The target was a cold-shock DNA-binding domain protein from Anaerococcus.

Target sequence: MKMEGKVKFFDNKKGFGFIESESGDYFFHYSEIISDKVYKTIENGARVEFDVKDFGRGDTAFNVKKRS

Starting nanobody (VHH) sequence: DVQLVESGGGLVQPGGSLRLSCAASGFTIGDAFTGWFRQAPGKEREFIGAIHGDGGLTFYAVSVKGRFTISRDNSKNTLYLQMNSLRPEDTAVYYCAAAEDPLGYLADMDYWGQGTLVTVSS

A model of the two together, with the target as the first chain:
């Protein structure tokens, strides 16, 4: 299920963040950031698309991809 | 020893309000990612919301946004959950939880309290 949102914040030291959407906030770990870079990071305010998987994990974002 | 102790649960009428507290010991609450979860009978544990960072940024699940407010008092090392406009479906055992470094899904929090029961009923 593809969702859209904006990175509310990303903690570069601890490697996690939250995406703000119309419906609510979604947690993501840095390992879910789709990037070809070795050090995966994403800026605050970035527009992203992401997946929400599995019942019971509807609060967690996967496959977080920056949108142009 | 890290310990989280929830309090403030009880019986409340639909439309009512209740404030939960989570007293933390063994770590500084302002340095951790902390949050609230709940588990209703026969259901999986559900994320409610979290607070993180020096500025106390808050995050809320869809089901509670606009009705619940997370706050903390660093001088008391305590996390709070203000619950307003309560509904029967909010009936659950409420848990506070903490992680120093969240390394996966929200369900992978390092420390959990034992929970406090909130019953919303006429």
């Amino acid at each position: 299920m593809k969702m859209e949102g904006k990175v509310k914040f990303f903690d570069n030291k601890k490697g996690f963040g939250f995406i703000e959407s119309e419906s609510g906030d979604y947690f993501f770990h840095y390992s879910e950031i789709i990037s070809d870079k070795v050090y995966k990071t994403i800026e605050n305010g970035a527009r992203v698309e992401f997946d929400v998987k599995d019942f019971g994990r509807g609060d967690t974002a996967f496959n977080v991809k920056k949108r142009s | 020893d890290v310990q989280l102790v929830e309090s403030g649960g009880g019986l409340v009428q639909p439309g009512g309000s209740l404030r939960l507290s989570c007293a933390a010991s063994g770590f500084t609450i302002g340095d951790a990612f902390t949050g609230w979860f709940r588990q209703a009978p026969g259901k999986e544990r559900e994320f409610i919301g979290a607070i993180h960072g020096d500025g106390g940024l808050t995050f809320y699940a869809v089901s509670v946004k606009g009705r619940f407010t997370i706050s903390r008092d660093n001088s008391k090392n305590t996390l709070y959950l203000q619950m307003n406009s309560l509904r029967p479906e909010d009936t659950a055992v409420y848990y506070c939880a903490a992680a120093e470094d969240p390394l996966g899904y929200l369900a992978d929090m390092d420390y959990w309290g034992q929970g406090t029961l909130v019953t919303v009923s006429s």

All structures and binding effects described here were predicted by computation, and none was measured in the laboratory.

## Variant 1: D101->G

The mutation D101->G, in the binder's CDR3 (numbered sequentially along the chain), gave a predicted gain over the starting design, and the variant became the reference for further comparison. Both aspartate and glycine only grazed target K14, but the surrounding contacts shifted. Binder L103 replaced P102 against target F16 and F27, binder Y105 left target F62, and binder K65 gained a hydrogen bond to the backbone of target S21. The flexibility of glycine may have let the loop settle more favorably.

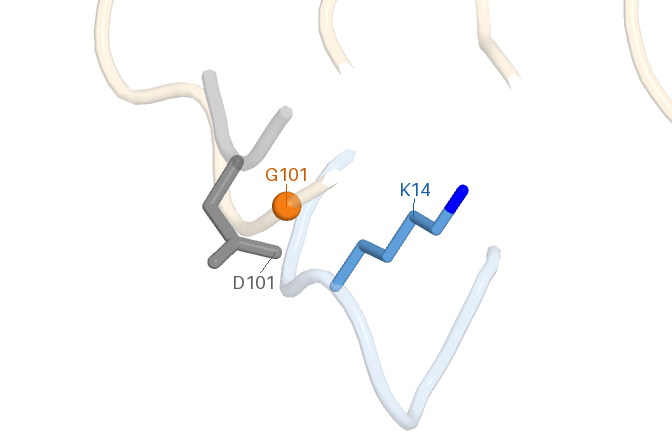
Binder mutation D101->G beside target K14, with the old side chain in gray, the new in orange and target residues in blue. In every panel, a dashed line is a polar contact in that particular model; the text follows the consensus of the predictions, so the two can differ.

## Variant 2: L103->P and L106->P

With L103->P and L106->P together in CDR3, the modelled interface deteriorated sharply. Proline at binder position 103 still lay against target F16 and F27, whereas position 106 lost its packing with F27 and found no stable partner. Binder Y105 gained contact with target T60. Two prolines may have constrained the loop too tightly, although their effects could not be separated here.

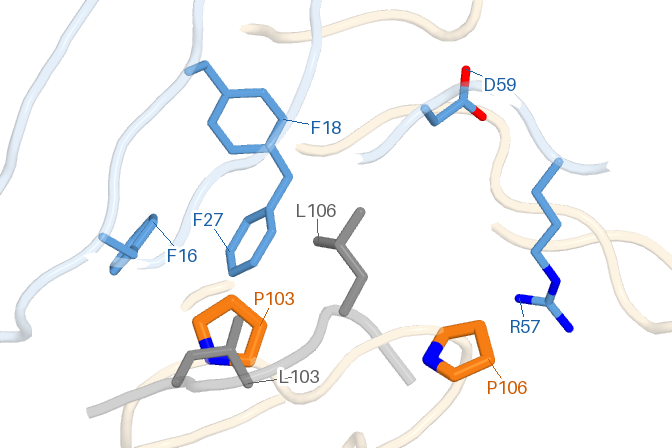
Binder mutations L103->P and L106->P with target F16, F18, F27, R57 and D59.

## Variant 3: P102->D and L103->Y

The CDR3 pair P102->D and L103->Y produced a large predicted loss. Binder L103 had rested on target F16 and F27, but the tyrosine merely brushed target K14. Position 102 remained peripheral, with the aspartate near target K13 and K14, and the backbone hydrogen bond from binder D31 to K14 disappeared. Losing hydrophobic contact with the two rings was a plausible cause, for which either mutation could have been responsible.

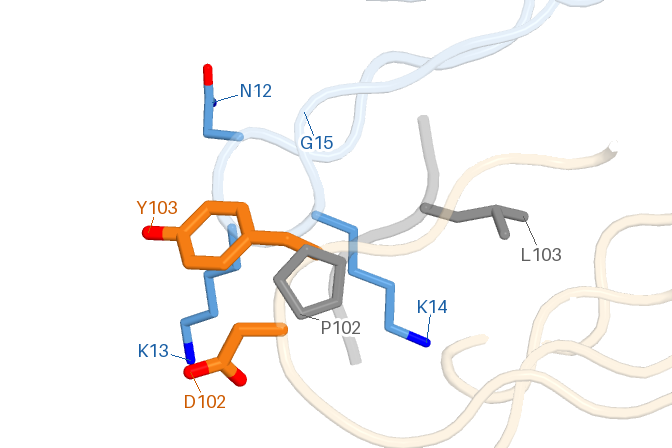
Binder mutations P102->D and L103->Y near target N12, K13, K14 and G15, with the earlier binder superimposed on the new pose.

## Variant 4: L106->Y

The variant carrying L106->Y in CDR3 was expected to be a weaker binder than the reference. Tyrosine kept the leucine's contact with target F27 and also reached target D59. Meanwhile, target K14 lost its hydrogen bond to the backbone of binder D31 and formed a backbone-to-backbone bond with binder L103. This exchange suggested that the loop had adjusted around the larger ring, but the contacts did not clearly explain the loss.

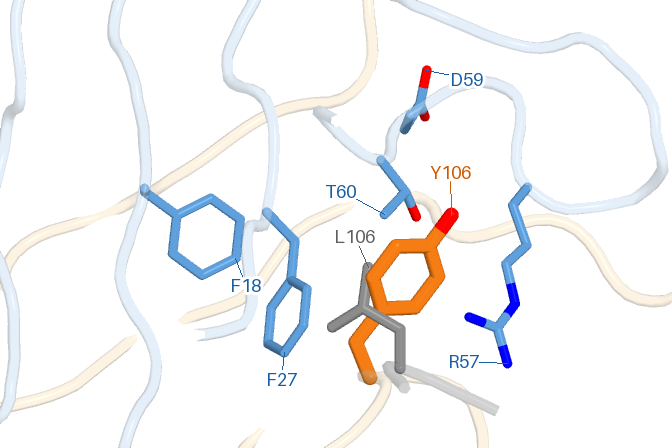
Binder mutation L106->Y among target F18, F27, R57, D59 and T60.

## Variant 5: H52->Y and P102->G

When H52->Y in CDR2 was combined with P102->G in CDR3, the modelled interface improved, and both mutations were carried into the new reference. Binder H52 had lain against target F9, K14 and F16 and formed a hydrogen bond to D11. Tyrosine packed against F9, D11 and F16 and hydrogen-bonded to both D11 and K14. Binder position 102 stayed in marginal contact with target K14, while binder L106 gained contact with target D59. A ring with a polar tip seemed well suited to this boundary between aromatic and charged residues, although the glycine may also have contributed.

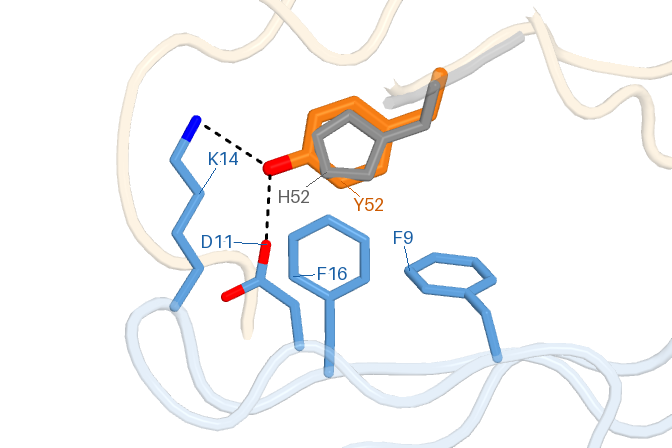
Binder mutation H52->Y with target F9, D11, K14 and F16.

## Variant 6: L106->M

The CDR3 mutation L106->M led to a large predicted loss. Leucine had contacted target F27 and D59, whereas methionine contacted F27 and F18, and binder Y52 no longer packed against target D11. Since both side chains are hydrophobic, the result suggested that the branched shape of leucine mattered as well as its nonpolar character.

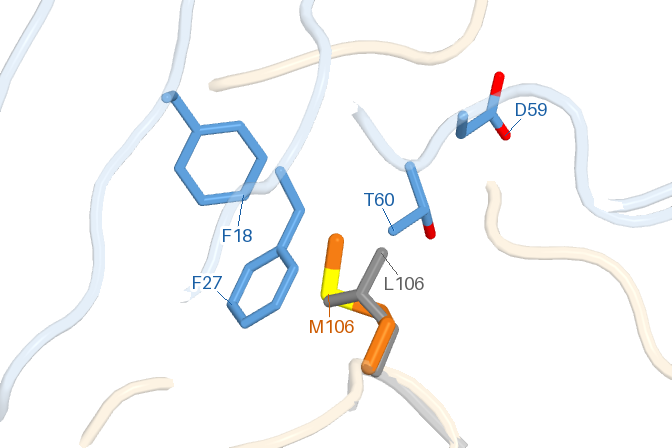
Binder mutation L106->M beside target F18, F27, D59 and T60.

## Variant 7: Y52->F

Y52->F in CDR2 was expected to make the nanobody a weaker binder. Without the hydroxyl group, the hydrogen bonds to target D11 and K14 were gone, and the ring lay against target F9 and K14 instead of F9, D11 and F16. This comparison isolated the hydroxyl, which appeared both to supply polar contacts and to hold the ring in position.

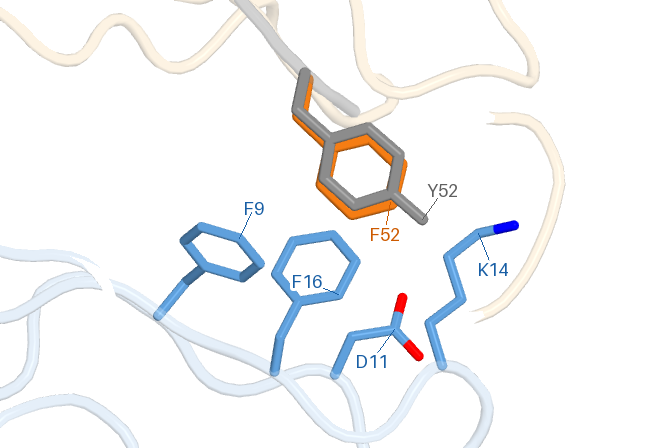
Binder mutation Y52->F with target F9, D11, K14 and F16.

## Variant 8: L106->W

After L106->W in CDR3, the modelled interface deteriorated markedly. Like methionine, tryptophan kept target F27 but exchanged D59 for F18, and binder Y52 again lost its packing against target D11. The recurrence suggested that a poor fit at position 106 could alter how CDR2 sat on the target.

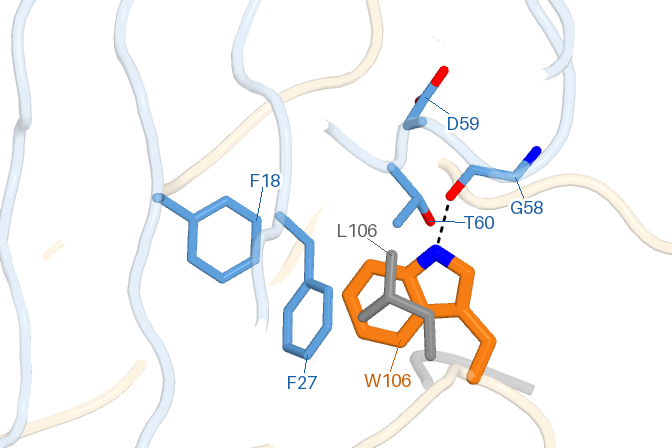
Binder mutation L106->W among target F18, F27, G58, D59 and T60.

## Variant 9: D31->Q and G101->Q

Introducing D31->Q in CDR1 and G101->Q in CDR3 resulted in a predicted loss. Binder position 31 made only glancing contact with target K14 before and after. Position 101 stayed near K14 but lost its faint contact with target F16. These small changes explained little. A preference for glycine at 101 would fit the result, but an effect of position 31 could not be excluded.

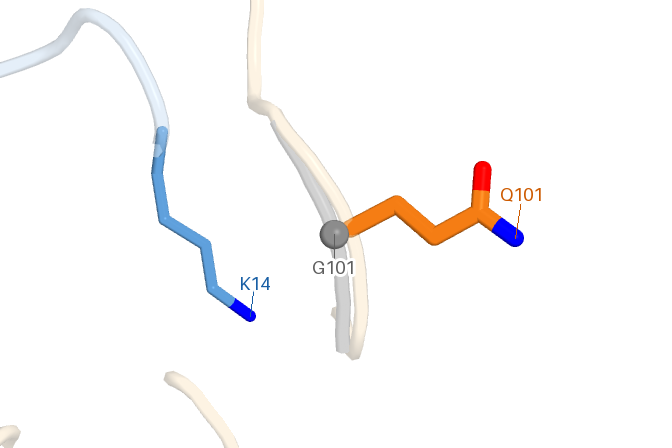
Binder mutation G101->Q near target K14.

## Variant 10: G101->D

G101->D, which restored the starting residue in CDR3, was expected to yield a weaker binder. Glycine had lightly touched target K14 and F16, and aspartate touched only K14. The outcome agreed with variant 1 in a different sequence background. With so little direct contact, the advantage of glycine probably lay in the loop conformations it allowed.

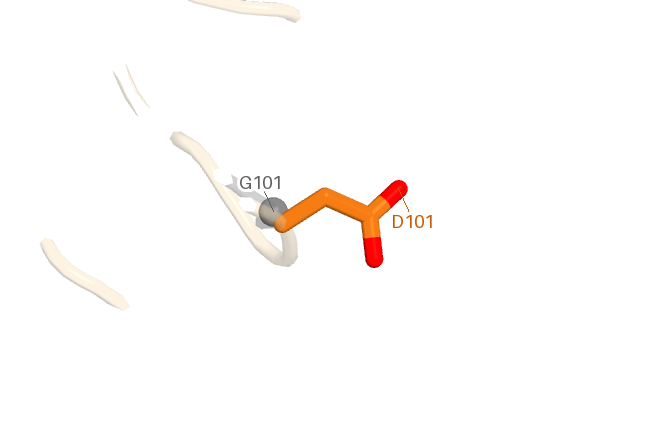
Binder mutation G101->D, with no target residue close enough to be drawn.

## Variant 11: G104->R

The CDR3 mutation G104->R brought a predicted gain and was retained in the new reference. Glycine had only skimmed target F27 and H29. Arginine packed against H29 and formed a hydrogen bond to S31, in a helical segment of the target, while binder Y52 added packing against target K14. The long side chain and its polar end apparently extended the interface to a surface that glycine could not engage.

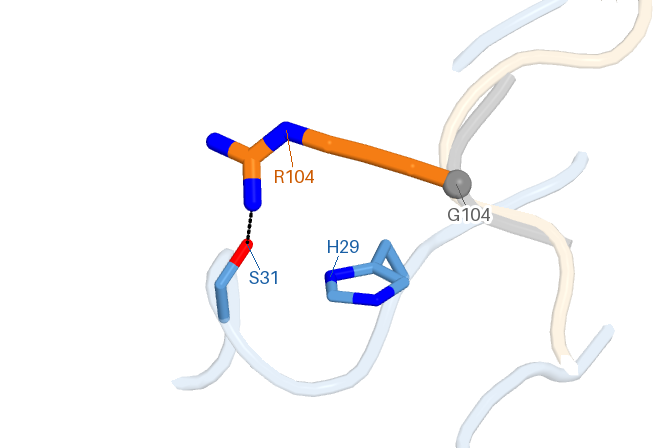
Binder mutation G104->R with target H29 and S31.

## Variant 12: Y52->H and F59->L

The CDR2 double mutant, Y52->H with F59->L, was expected to be a much weaker binder. Histidine kept its contacts with target F9 and F16 and the hydrogen bond to D11, but lost the bond to K14 and the packing against D11 and K14. At binder position 59, leucine retained target F18 and D25 but no longer reached K8 or F9. A new salt bridge between binder R104 and target E32 evidently did not compensate. Both mutated sites covered less of the target, so neither could be blamed alone.

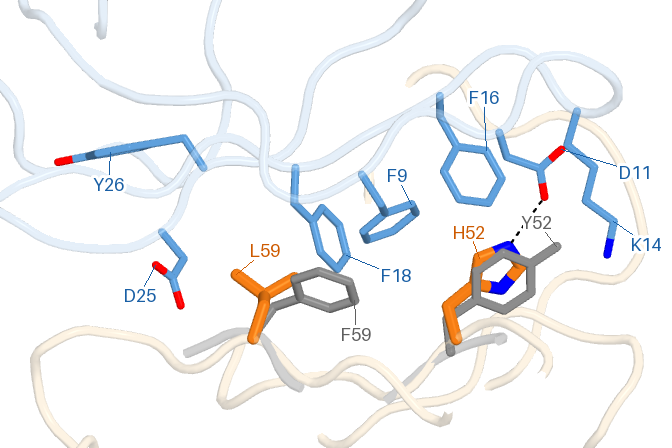
Binder mutations Y52->H and F59->L with target F9, D11, K14, F16, F18, D25 and Y26.

## Variant 13: L106->W

L106->W, now made in the reference containing R104, again caused a large predicted loss. This time tryptophan preserved the leucine's contacts with target F27 and D59 and added a hydrogen bond to D59. However, binder Y52 lost its packing against target D11, and binder R104 lost its hydrogen bond to target S31. The bulky ring seemed to be accommodated at the expense of other positions.

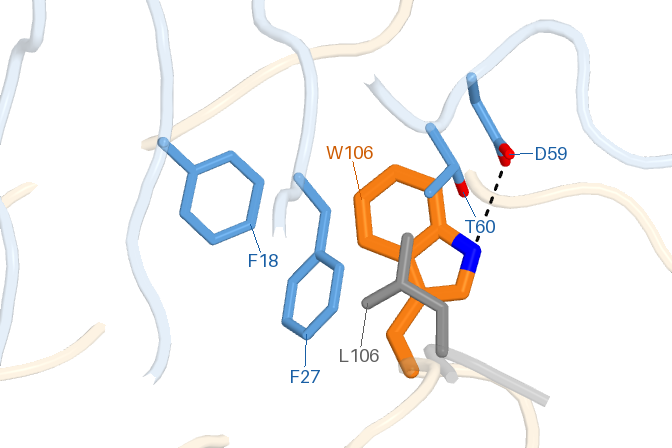
Binder mutation L106->W beside target F18, F27, D59 and T60.

## Variant 14: Y105->F

Y105->F in CDR3 left predicted binding essentially unchanged, and the mutation was not carried forward. Either ring made only slight contact with target F27. Unlike the hydroxyl of binder Y52, this one formed no hydrogen bond to the target, which probably explained why it was dispensable.

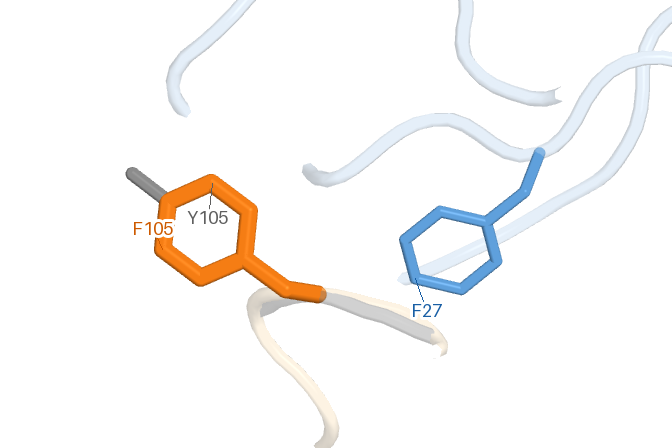
Binder mutation Y105->F near target F27.

## Variant 15: F59->R and R104->Y

Combining F59->R in CDR2 with R104->Y in CDR3 gave a severe predicted loss. In the reference, binder F59 lay against target K8, F9, F18 and D25, and binder R104 engaged target H29 and S31. The variant could not be placed reliably on the target, so its contacts remained unknown. Putting a charge into a partly aromatic site may have been costly, as may removing the arginine at 104.

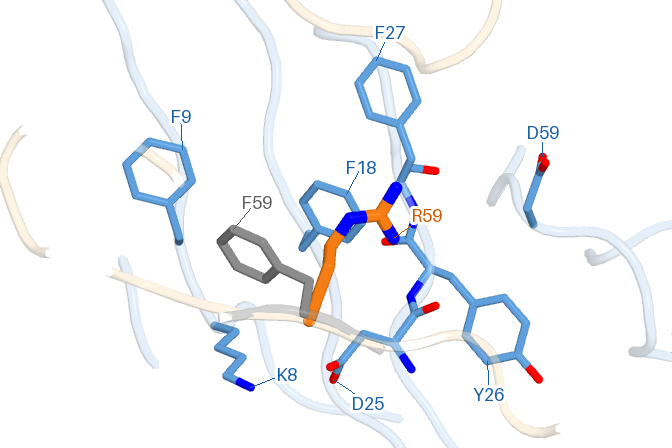
Binder mutation F59->R near target K8, F9, F18 and D25, with the variant superimposed on the earlier design's pose.

## Variant 16: L106->P

With L106->P alone in CDR3, the modelled interface deteriorated. Proline stayed against target F27 but lost D59. Binder R104 traded its hydrogen bond to target S31 for a salt bridge with target E32, and binder Y105 gained contact with target R57 and T60. The shorter, more rigid residue appeared to rearrange the loop, and the new contacts did not make up for the change.

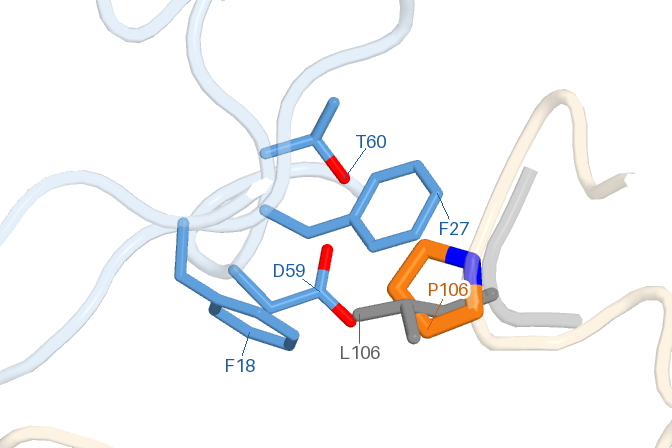
Binder mutation L106->P with target F18, F27, D59 and T60.

## Variant 17: T58->W

The CDR2 mutation T58->W was expected to produce a far weaker binder. The backbone hydrogen bond from position 58 to target K8 persisted, although neighboring binder L57 lost its packing against K8. That change alone hardly accounted for so large an effect. Replacing a small, beta-branched residue with tryptophan may have disturbed the local structure of CDR2.

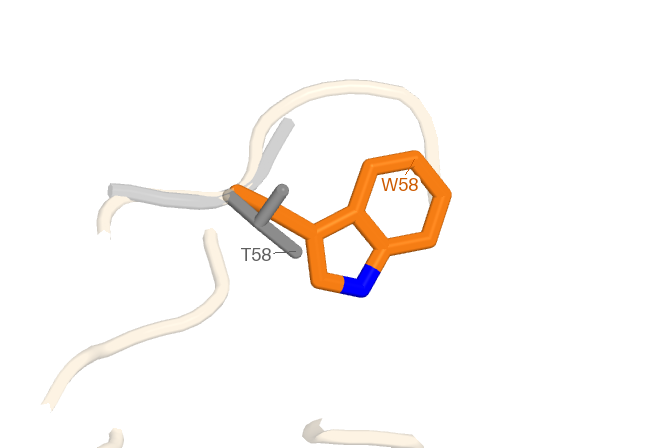
Binder mutation T58->W, with no target residue near enough to be shown.

## The final design and the target's preferences

The best design in the series was variant 11, which carried H52->Y, D101->G, P102->G and G104->R. It was expected to be a much stronger binder than the starting nanobody, and its interface was modelled with confidence.

Final sequence: DVQLVESGGGLVQPGGSLRLSCAASGFTIGDAFTGWFRQAPGKEREFIGAIYGDGGLTFYAVSVKGRFTISRDNSKNTLYLQMNSLRPEDTAVYYCAAAEGGLRYLADMDYWGQGTLVTVSS

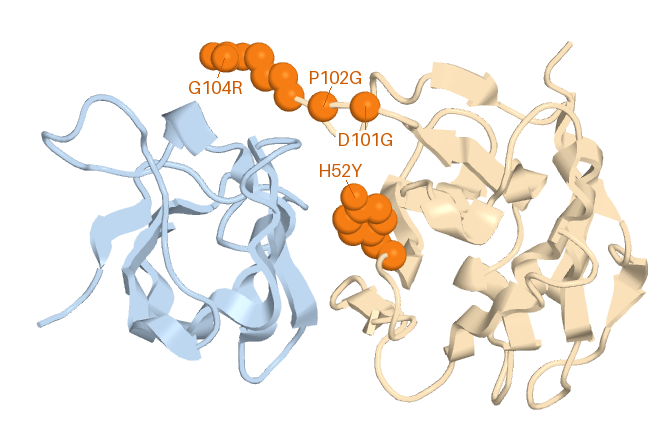
The whole final complex, with the target in pale blue, the binder in pale orange and the side chains that differ from the start as orange spheres.

The predictions favored a binder that covered the target's aromatic strand residues, F9, F16, F18 and F27, and made hydrogen bonds around them. Binder F33, F47, Y52, L57, F59, L103 and L106 supplied that cover. The backbone added bonds from binder D31 and E100 to target K14, from binder T58 to target K8, and from binder Y60 to target D25.

At binder position 52, the preferred residue was tyrosine, with its ring on target F9 and F16 and its hydroxyl available to D11 and K14. Position 106 favored leucine against target F27 and D59 over tyrosine, methionine, tryptophan and proline, which pointed to a need for a medium-sized, branched hydrophobic side chain. Position 104 benefited from an arginine that reached target H29 and S31, and position 101 from glycine, while position 105 accepted either tyrosine or phenylalanine. Keeping an aromatic F59, a flexible G102 and an aliphatic L103 in the binder was also supported, though only by paired mutations.

The predictions argued against replacing binder L106, removing the hydroxyl of Y52, restoring aspartate at 101 or placing tryptophan at 58. An added hydrogen bond or salt bridge did not rescue variants that gave up established contacts elsewhere in the modelled interface.